Mutating an antibody Fv against an Actinomycetes carrier domain-containing protein

The target, a carrier domain-containing protein from Actinomycetes: MPDATLTAELKDYLESEALIRFGEEITEDTDLFKAGVLDSFGYIALMNHLHERYGVELGEELLDSVRVSLRAIVELVEASAVPSAAHGEDGR

The starting antibody: VH: QVQLQQPGAELVKPGASVKLSCKASGYTFTKNTMHWVKQRPGRGLEWIGRINPYSGLAKYNEKFKSKATLTVDKPSSTAYMQLSSLTSEDSAVYYCARDPEDLKDLVEYWGQGTTLTVSS VL: QAVVTQESALTTSPGETVTLTCRSSTGAVTIFNLPNWVQEKPDHLFTGLIGGTSNRAPGVPARFSGSLIGDKAALTITGAQTEDEAIYFCALLYGTYLVFGGGTKLTVL

The predicted pose of the binder on its target:
């Protein structure tokens, strides 16, 4: 499905900015924060990136315990995207 | 419990390089990012950068990109910071500090600091 | 480059309430700057006090509280004690880098 582009973009961001290496031990479903591969700075920077790049709303609940895996982040972006009408892009 | 052990002092000459150590114990070394911080008297604290001990990858404050190199040795649970081309401006106390496991728990674990003196 | 500004020194008395502030050169401080407060006592003894704006670290006395007041992060000590005499640093997150303030020397007379 077309959302492979979003997954690839977010994977690239996590590897470059959160200093993560996806592979055998760190997968799409690994909770990056609880596994210790994503620190507090990386998490907040990720949330700001999602807001600026994809329009994800930032709320205080994002500072509570949140599952942070590549798959969960993709789902968050997809769920936060206003279906096509709001951002003028192909929402998917 | 969690401890970050640093040597108390280092004395080096201008132009040299030094490698400062931070030995971690009391937790799984690869689970938490390690930060390095510089303190000069009256100048406050400066964040140098951080390293992910799992991947060995580091991010730096732009001011320190050409000065500092962060590395880890997983078997010994030790983080290192190498400082190059030392000048008197590099005389300071240098701390390692562990990132928290929870966003609501702040950096609770600091090393004792290494006092670096650059003197001819 | 972002600059984080704190009062250089404040004086209070035992039992009084004192508030230390932390200002950002880029605008209002928000929870996403992840305001942090660290106490330095003699012999370079650092203790984390407050993270994520208002969250007290384990073992930190309840008289310490963190908040956002106006455009600034704030550390309030309600009922200051003589052992609270120390230097207090705030730190703010900007993107992927952290910036410390210059520190506030708190004197408790």

The site combines helical residues, including E17, F33, S40, F41 and I44, with loop residues such as L19, E25, G36, V37 and D39. Target residues have no prefix, while H: and L: mark the antibody's heavy and light chains, each numbered sequentially. All structures and binding outcomes here are computed, not measured. Each mutant is made from, and compared with, the best design so far, called the parent.

With H:T33S, is predicted binding tightened or loosened? Greatly tightened. The starting antibody cannot be placed reliably on the target, whereas the mutant settles with this CDR-H1 serine against D39, hydrogen-bonded to it. Serine keeps threonine's hydroxyl but drops its methyl, which may have obstructed the approach. The mutant becomes the parent.

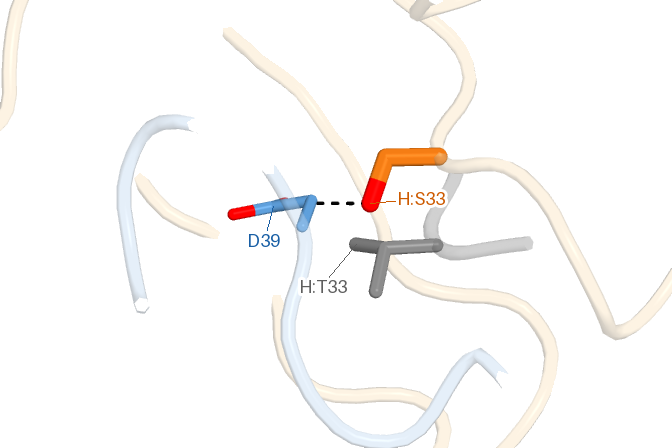
H:T33S beside target D39, with the old side chain gray, the new one orange and the target blue. Only one of the repeated predictions is pictured each time, with dashes for its possible hydrogen bonds; the description keeps to bonds found in a majority of the models.

Does H:Y54D + L:L98F gain or lose predicted affinity? It loses a great deal. The CDR-H2 tyrosine lies against I20, I26, G36 and V37, while aspartate finds no lasting partner, probably being too short and charged for this nonpolar patch. In CDR-L3, L:98 meets F41 with either side chain, though its share of the loss cannot be separated.

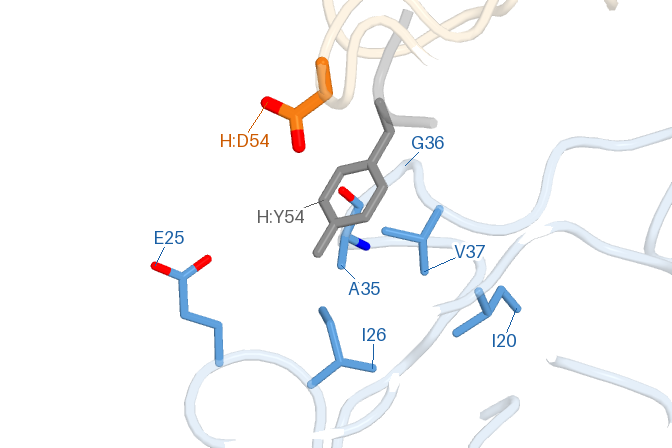
H:Y54D with target I20, E25, I26 and A35 to V37.

Quick check on H:N52P + H:Y54D: gain, loss, or wash? A large predicted loss. The tyrosine's contacts vanish again, and proline has no side-chain amide to replace the hydrogen bonds from H:N52 to the backbone of G36 and V37. Neither new residue holds on to the target.

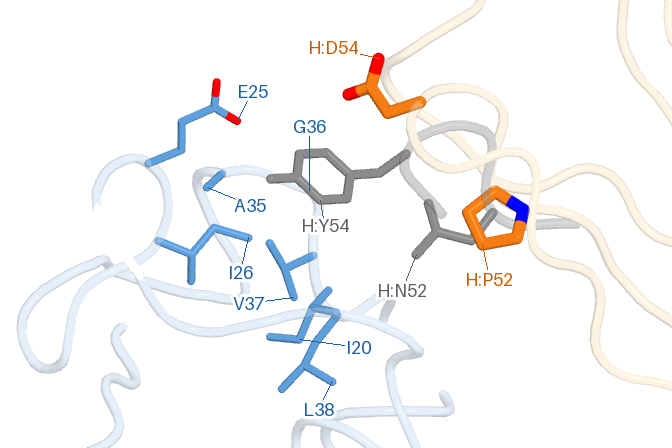
H:N52P + H:Y54D with target I20, E25, I26 and A35 to L38.

What happens to binding when the antibody carries H:R50E? It is predicted to deteriorate sharply. The CDR-H2 arginine forms a salt bridge with D39 and rests on F41, but the mutant has no dependable placement. Putting an acid opposite D39 plausibly turns attraction into repulsion.

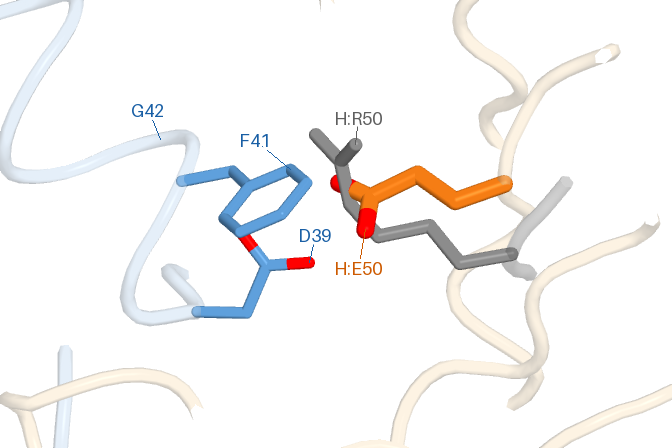
H:R50E with target D39, F41 and G42.

How does H:P100I + L:L93F alter recognition of the target? Modelled recognition worsens greatly. In CDR-H3, a glancing contact with F33 gives way to one with S40, and neighbouring H:D99 loses its hydrogen bond to the S40 backbone. The CDR-L3 phenylalanine keeps F41 and I44 and also reaches A45. Either the added bulk or the missing proline could disturb the fit.

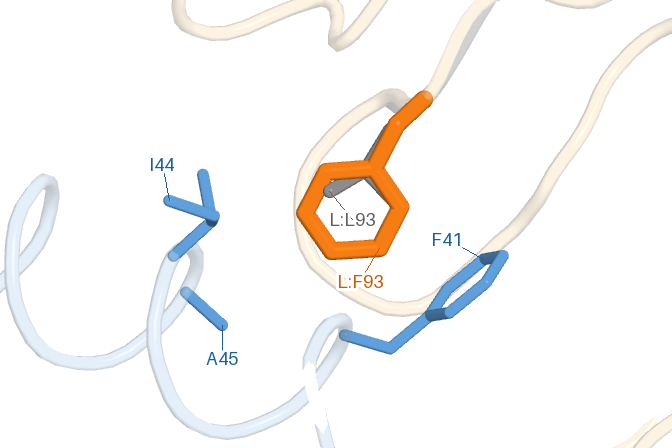
L:L93F with target F41, I44 and A45, the parent overlaid on the new pose.

With H:L106Q + H:E108L, is binding tightened or loosened? Tightened, the prediction says. H:E108 has no stable contact, but leucine at this CDR-H3 position lies against F41, a sensible nonpolar pairing. H:106 stays marginal, skimming S40 and now F41. The antibody also shifts: H:R50 trades its D39 salt bridge for a hydrogen bond to the E17 backbone, and the H:S33 backbone bonds to D39. Neither mutation can be credited alone, and both carry forward.

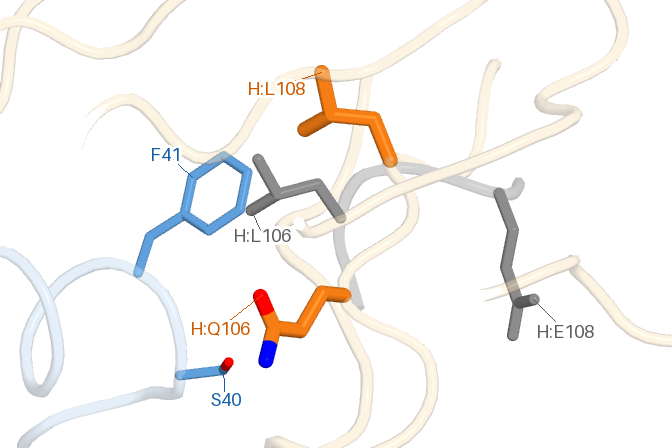
H:L106Q + H:E108L with target S40 and F41, the parent overlaid on the new pose.

Does H:Y54L + H:Q106T gain or lose affinity? It is predicted to lose some. Tyrosine now hydrogen-bonds to E25 and covers I26 and V37. Leucine keeps only V37, suggesting that nonpolar character alone is insufficient. The threonine at H:106 merely grazes F41.

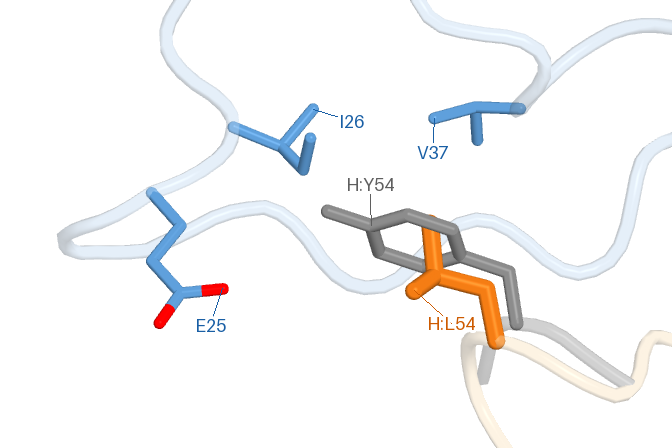
H:Y54L with target E25, I26 and V37.

Is H:K31R + H:D99N a gain, a loss, or a wash? A predicted gain. The CDR-H1 arginine keeps lysine's contact with G36 and adds a hydrogen bond to the K34 backbone. In CDR-H3, H:D99 holds a negative charge close to D39, whereas neutral asparagine hydrogen-bonds to that acid and still touches F41. Both changes make chemical sense, and they enter the parent together.

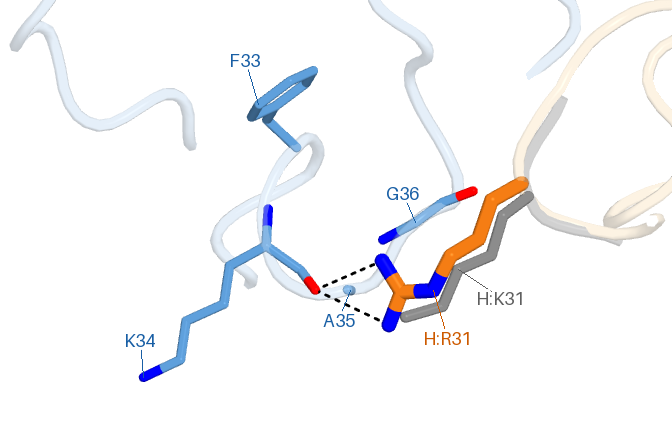
H:K31R with target F33, K34, A35 and G36.

What happens to binding with H:A58L? It is expected to deteriorate. This CDR-H2 position only brushes L19 with either residue, while adjacent H:K59 loses its L19 contact. The larger side chain may displace its neighbour.

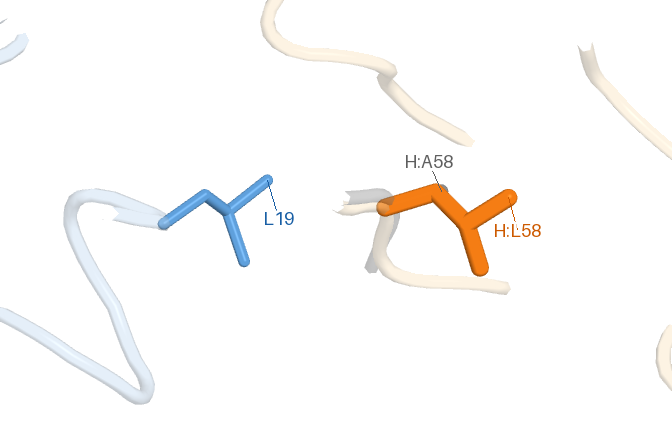
H:A58L with target L19.

How does H:A58V + L:L34Y alter recognition? It worsens markedly in the prediction. Valine, like alanine, hardly reaches L19. The CDR-L1 leucine touches both F41 and I44, but tyrosine keeps only I44, and H:L103 loses I44. The ring may be too bulky here, although the valine could also contribute.

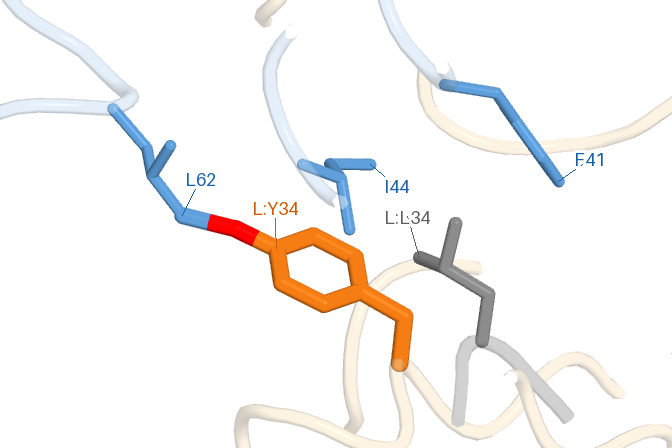
L:L34Y with target F41, I44 and L62.

With H:L103F, is modelled binding tightened or loosened? Seemingly neither. The CDR-H3 leucine sits among F33, S40, Y43 and I44, and phenylalanine keeps all but I44. This surface appears to accept either nonpolar shape. The parent keeps its leucine.

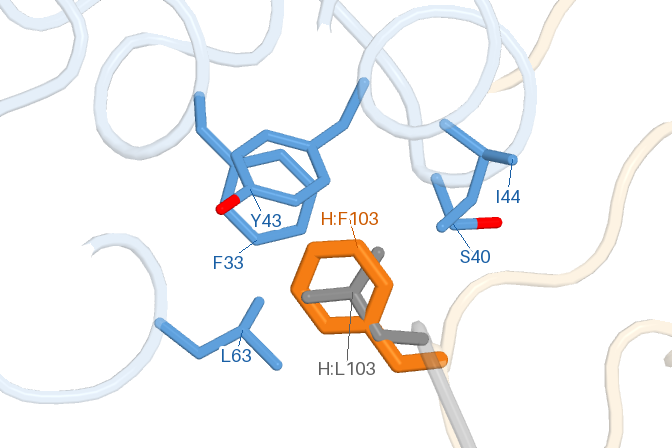
H:L103F with target F33, S40, Y43, I44 and L63.

Does H:P100L gain or lose predicted affinity? It loses heavily. Proline now rests on F41 while its backbone hydrogen-bonds to S40, and leucine does neither. The proline ring probably holds CDR-H3 in a shape that suits this helix.

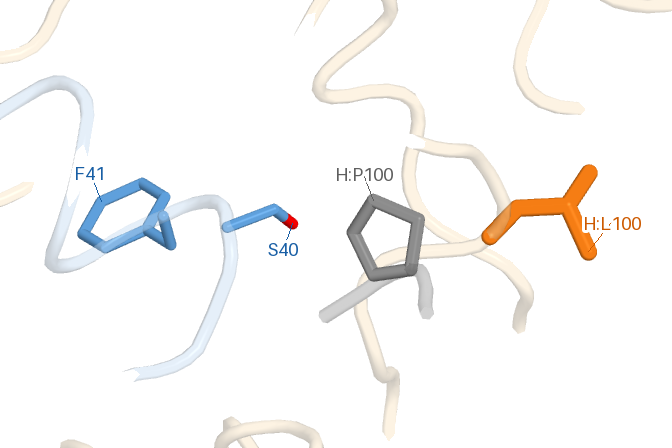
H:P100L with target S40 and F41.

Quick check on H:T30Y + H:Y54L: gain, loss, or wash? A large computed loss. Leucine retains V37 but gives up E25, I26 and G36. In CDR-H1, threonine skims G36 and the new tyrosine adds only a faint touch of A35, while H:R31 slips off G36.

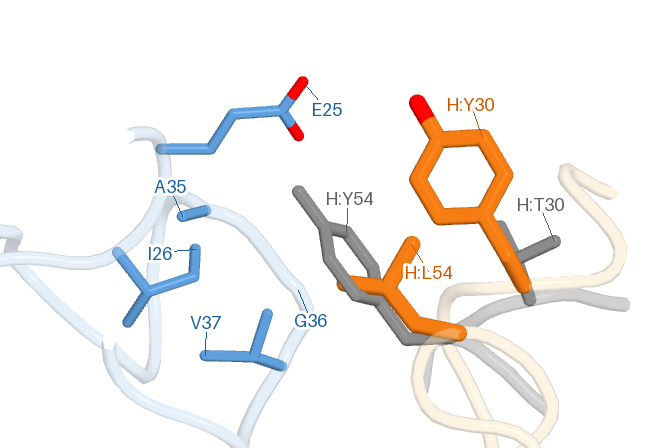
H:T30Y + H:Y54L with target E25, I26 and A35 to V37.

What happens to binding when the antibody carries H:T30P? Predicted binding weakens. Both residues just graze G36, and the contact that disappears is elsewhere, between H:L103 and I44. The local contacts do not explain this result.

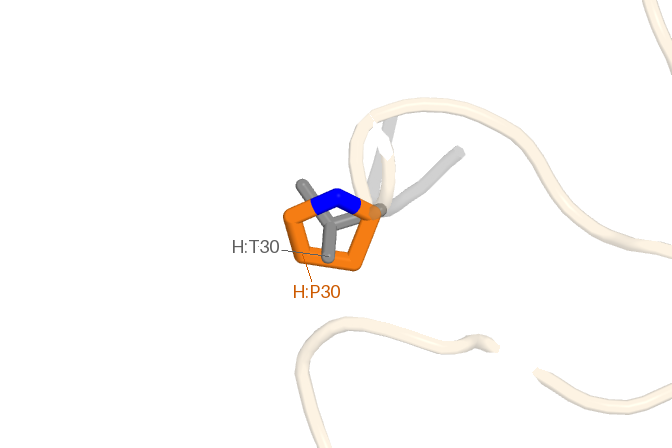
H:T30P, with no target residue near enough to draw.

How does H:T30S + H:S55T alter recognition? Modelled recognition is essentially unchanged. H:30 still brushes G36, and the CDR-H2 threonine preserves serine's hydrogen bond to the L19 backbone, though its own backbone no longer bonds to R21. Keeping small hydroxyl side chains may explain the tolerance. Neither mutation is adopted.

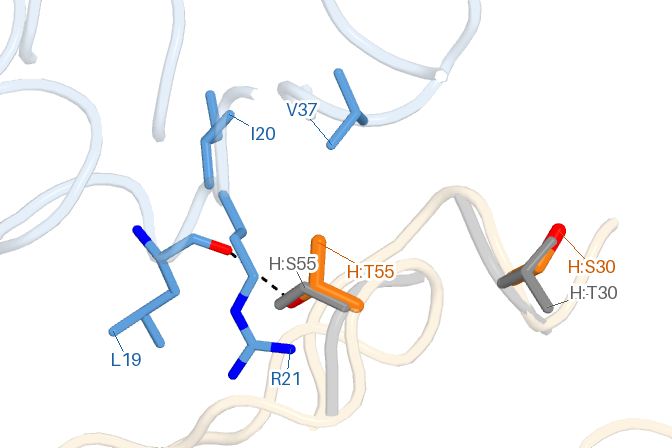
H:T30S + H:S55T with target L19, I20, R21 and V37.

With H:L57N + H:N99P, is predicted binding tightened or loosened? Greatly loosened. Proline stays against D39 and F41 but cannot donate asparagine's hydrogen bond to D39. In CDR-H2, leucine spans L19 and R21, whereas asparagine keeps L19, bonds to its backbone and loses R21. Either mutation could be responsible.

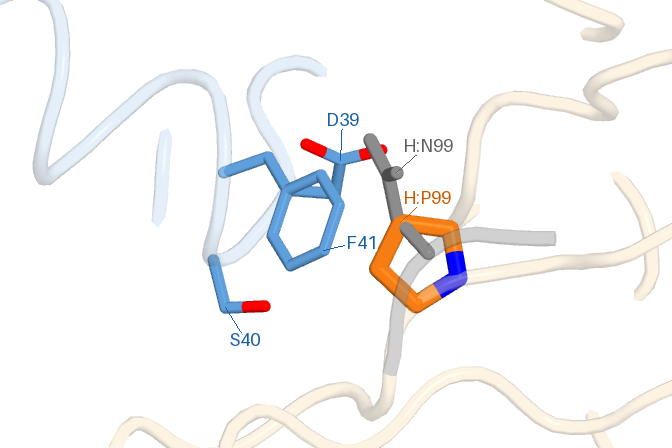
H:N99P with target D39, S40 and F41.

Does H:L57F + L:G95V gain or lose affinity? Predicted affinity is roughly preserved. Phenylalanine covers L19 and R21 as leucine does. The CDR-L3 glycine only skims A45, while valine leans on E17, and H:S55 loses its backbone bond to R21. These effects may be small or may cancel, and the parent stays.

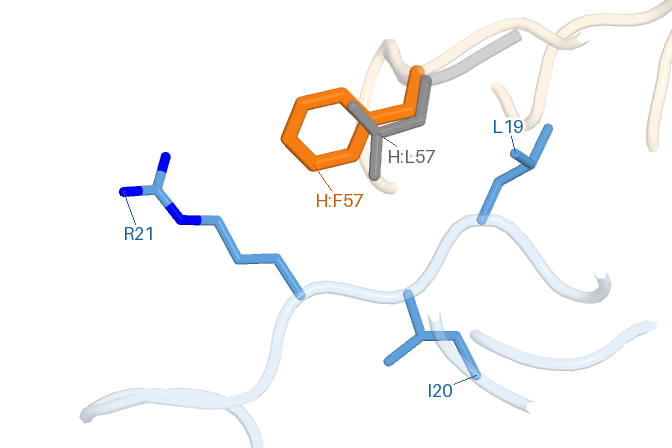
H:L57F with target L19, I20 and R21.

Is H:P100G a gain, a loss, or a wash? A large predicted loss. Glycine keeps the backbone hydrogen bond to S40 but loses F41, and H:N99 no longer bonds to D39. Since leucine also fares badly, proline's particular shape and rigidity seem to matter more than size.

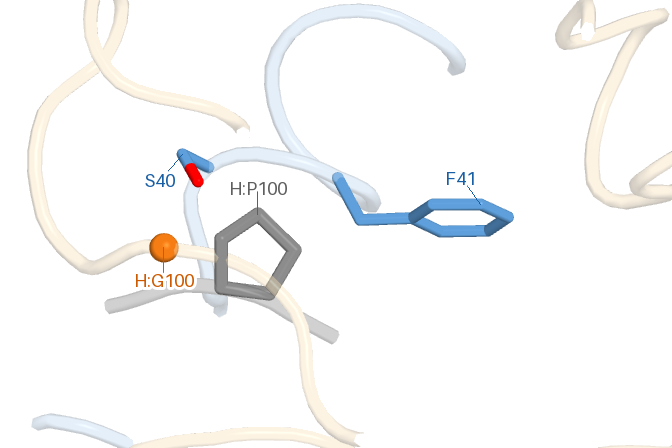
H:P100G with target S40 and F41.

The best design overall, predicted to bind far better than the start, carries H:T33S + H:L106Q + H:E108L + H:K31R + H:D99N: VH: QVQLQQPGAELVKPGASVKLSCKASGYTFTRNSMHWVKQRPGRGLEWIGRINPYSGLAKYNEKFKSKATLTVDKPSSTAYMQLSSLTSEDSAVYYCARNPEDLKDQVLYWGQGTTLTVSS VL: QAVVTQESALTTSPGETVTLTCRSSTGAVTIFNLPNWVQEKPDHLFTGLIGGTSNRAPGVPARFSGSLIGDKAALTITGAQTEDEAIYFCALLYGTYLVFGGGTKLTVL

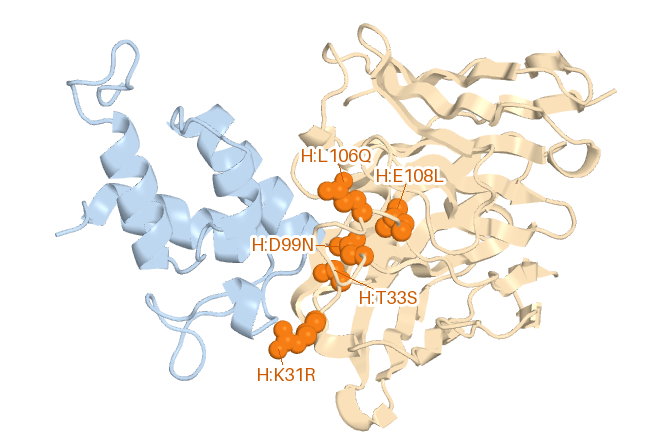
The final complex, with the target pale blue, the antibody pale orange and the mutated side chains as orange spheres.

What does this target want from a binder? Around D39, the predictions favor small, neutral hydrogen-bonding residues, H:S33 and H:N99. Around F41 and I44, they favor a nonpolar lining of H:P100, H:L103, H:L108, L:F32, L:L34 and L:L93, with phenylalanine also tolerated at H:103. On the target's loops, they favor H:Y54, whose ring covers I26, G36 and V37 while its hydroxyl reaches E25, and leucine or phenylalanine at H:57 over L19 and R21. H:R31, H:R50, H:N52 and H:S55 supply hydrogen bonds to the target's backbone, while H:K59 and L:T96 engage E17.

The predictions argue against an acid at H:50, replacing H:P100, leucine at H:58 and proline at H:30. Every mutant lacking H:Y54 also fares worse, as do those with aromatic rings at L:34 or L:93, though each of these carries a second mutation.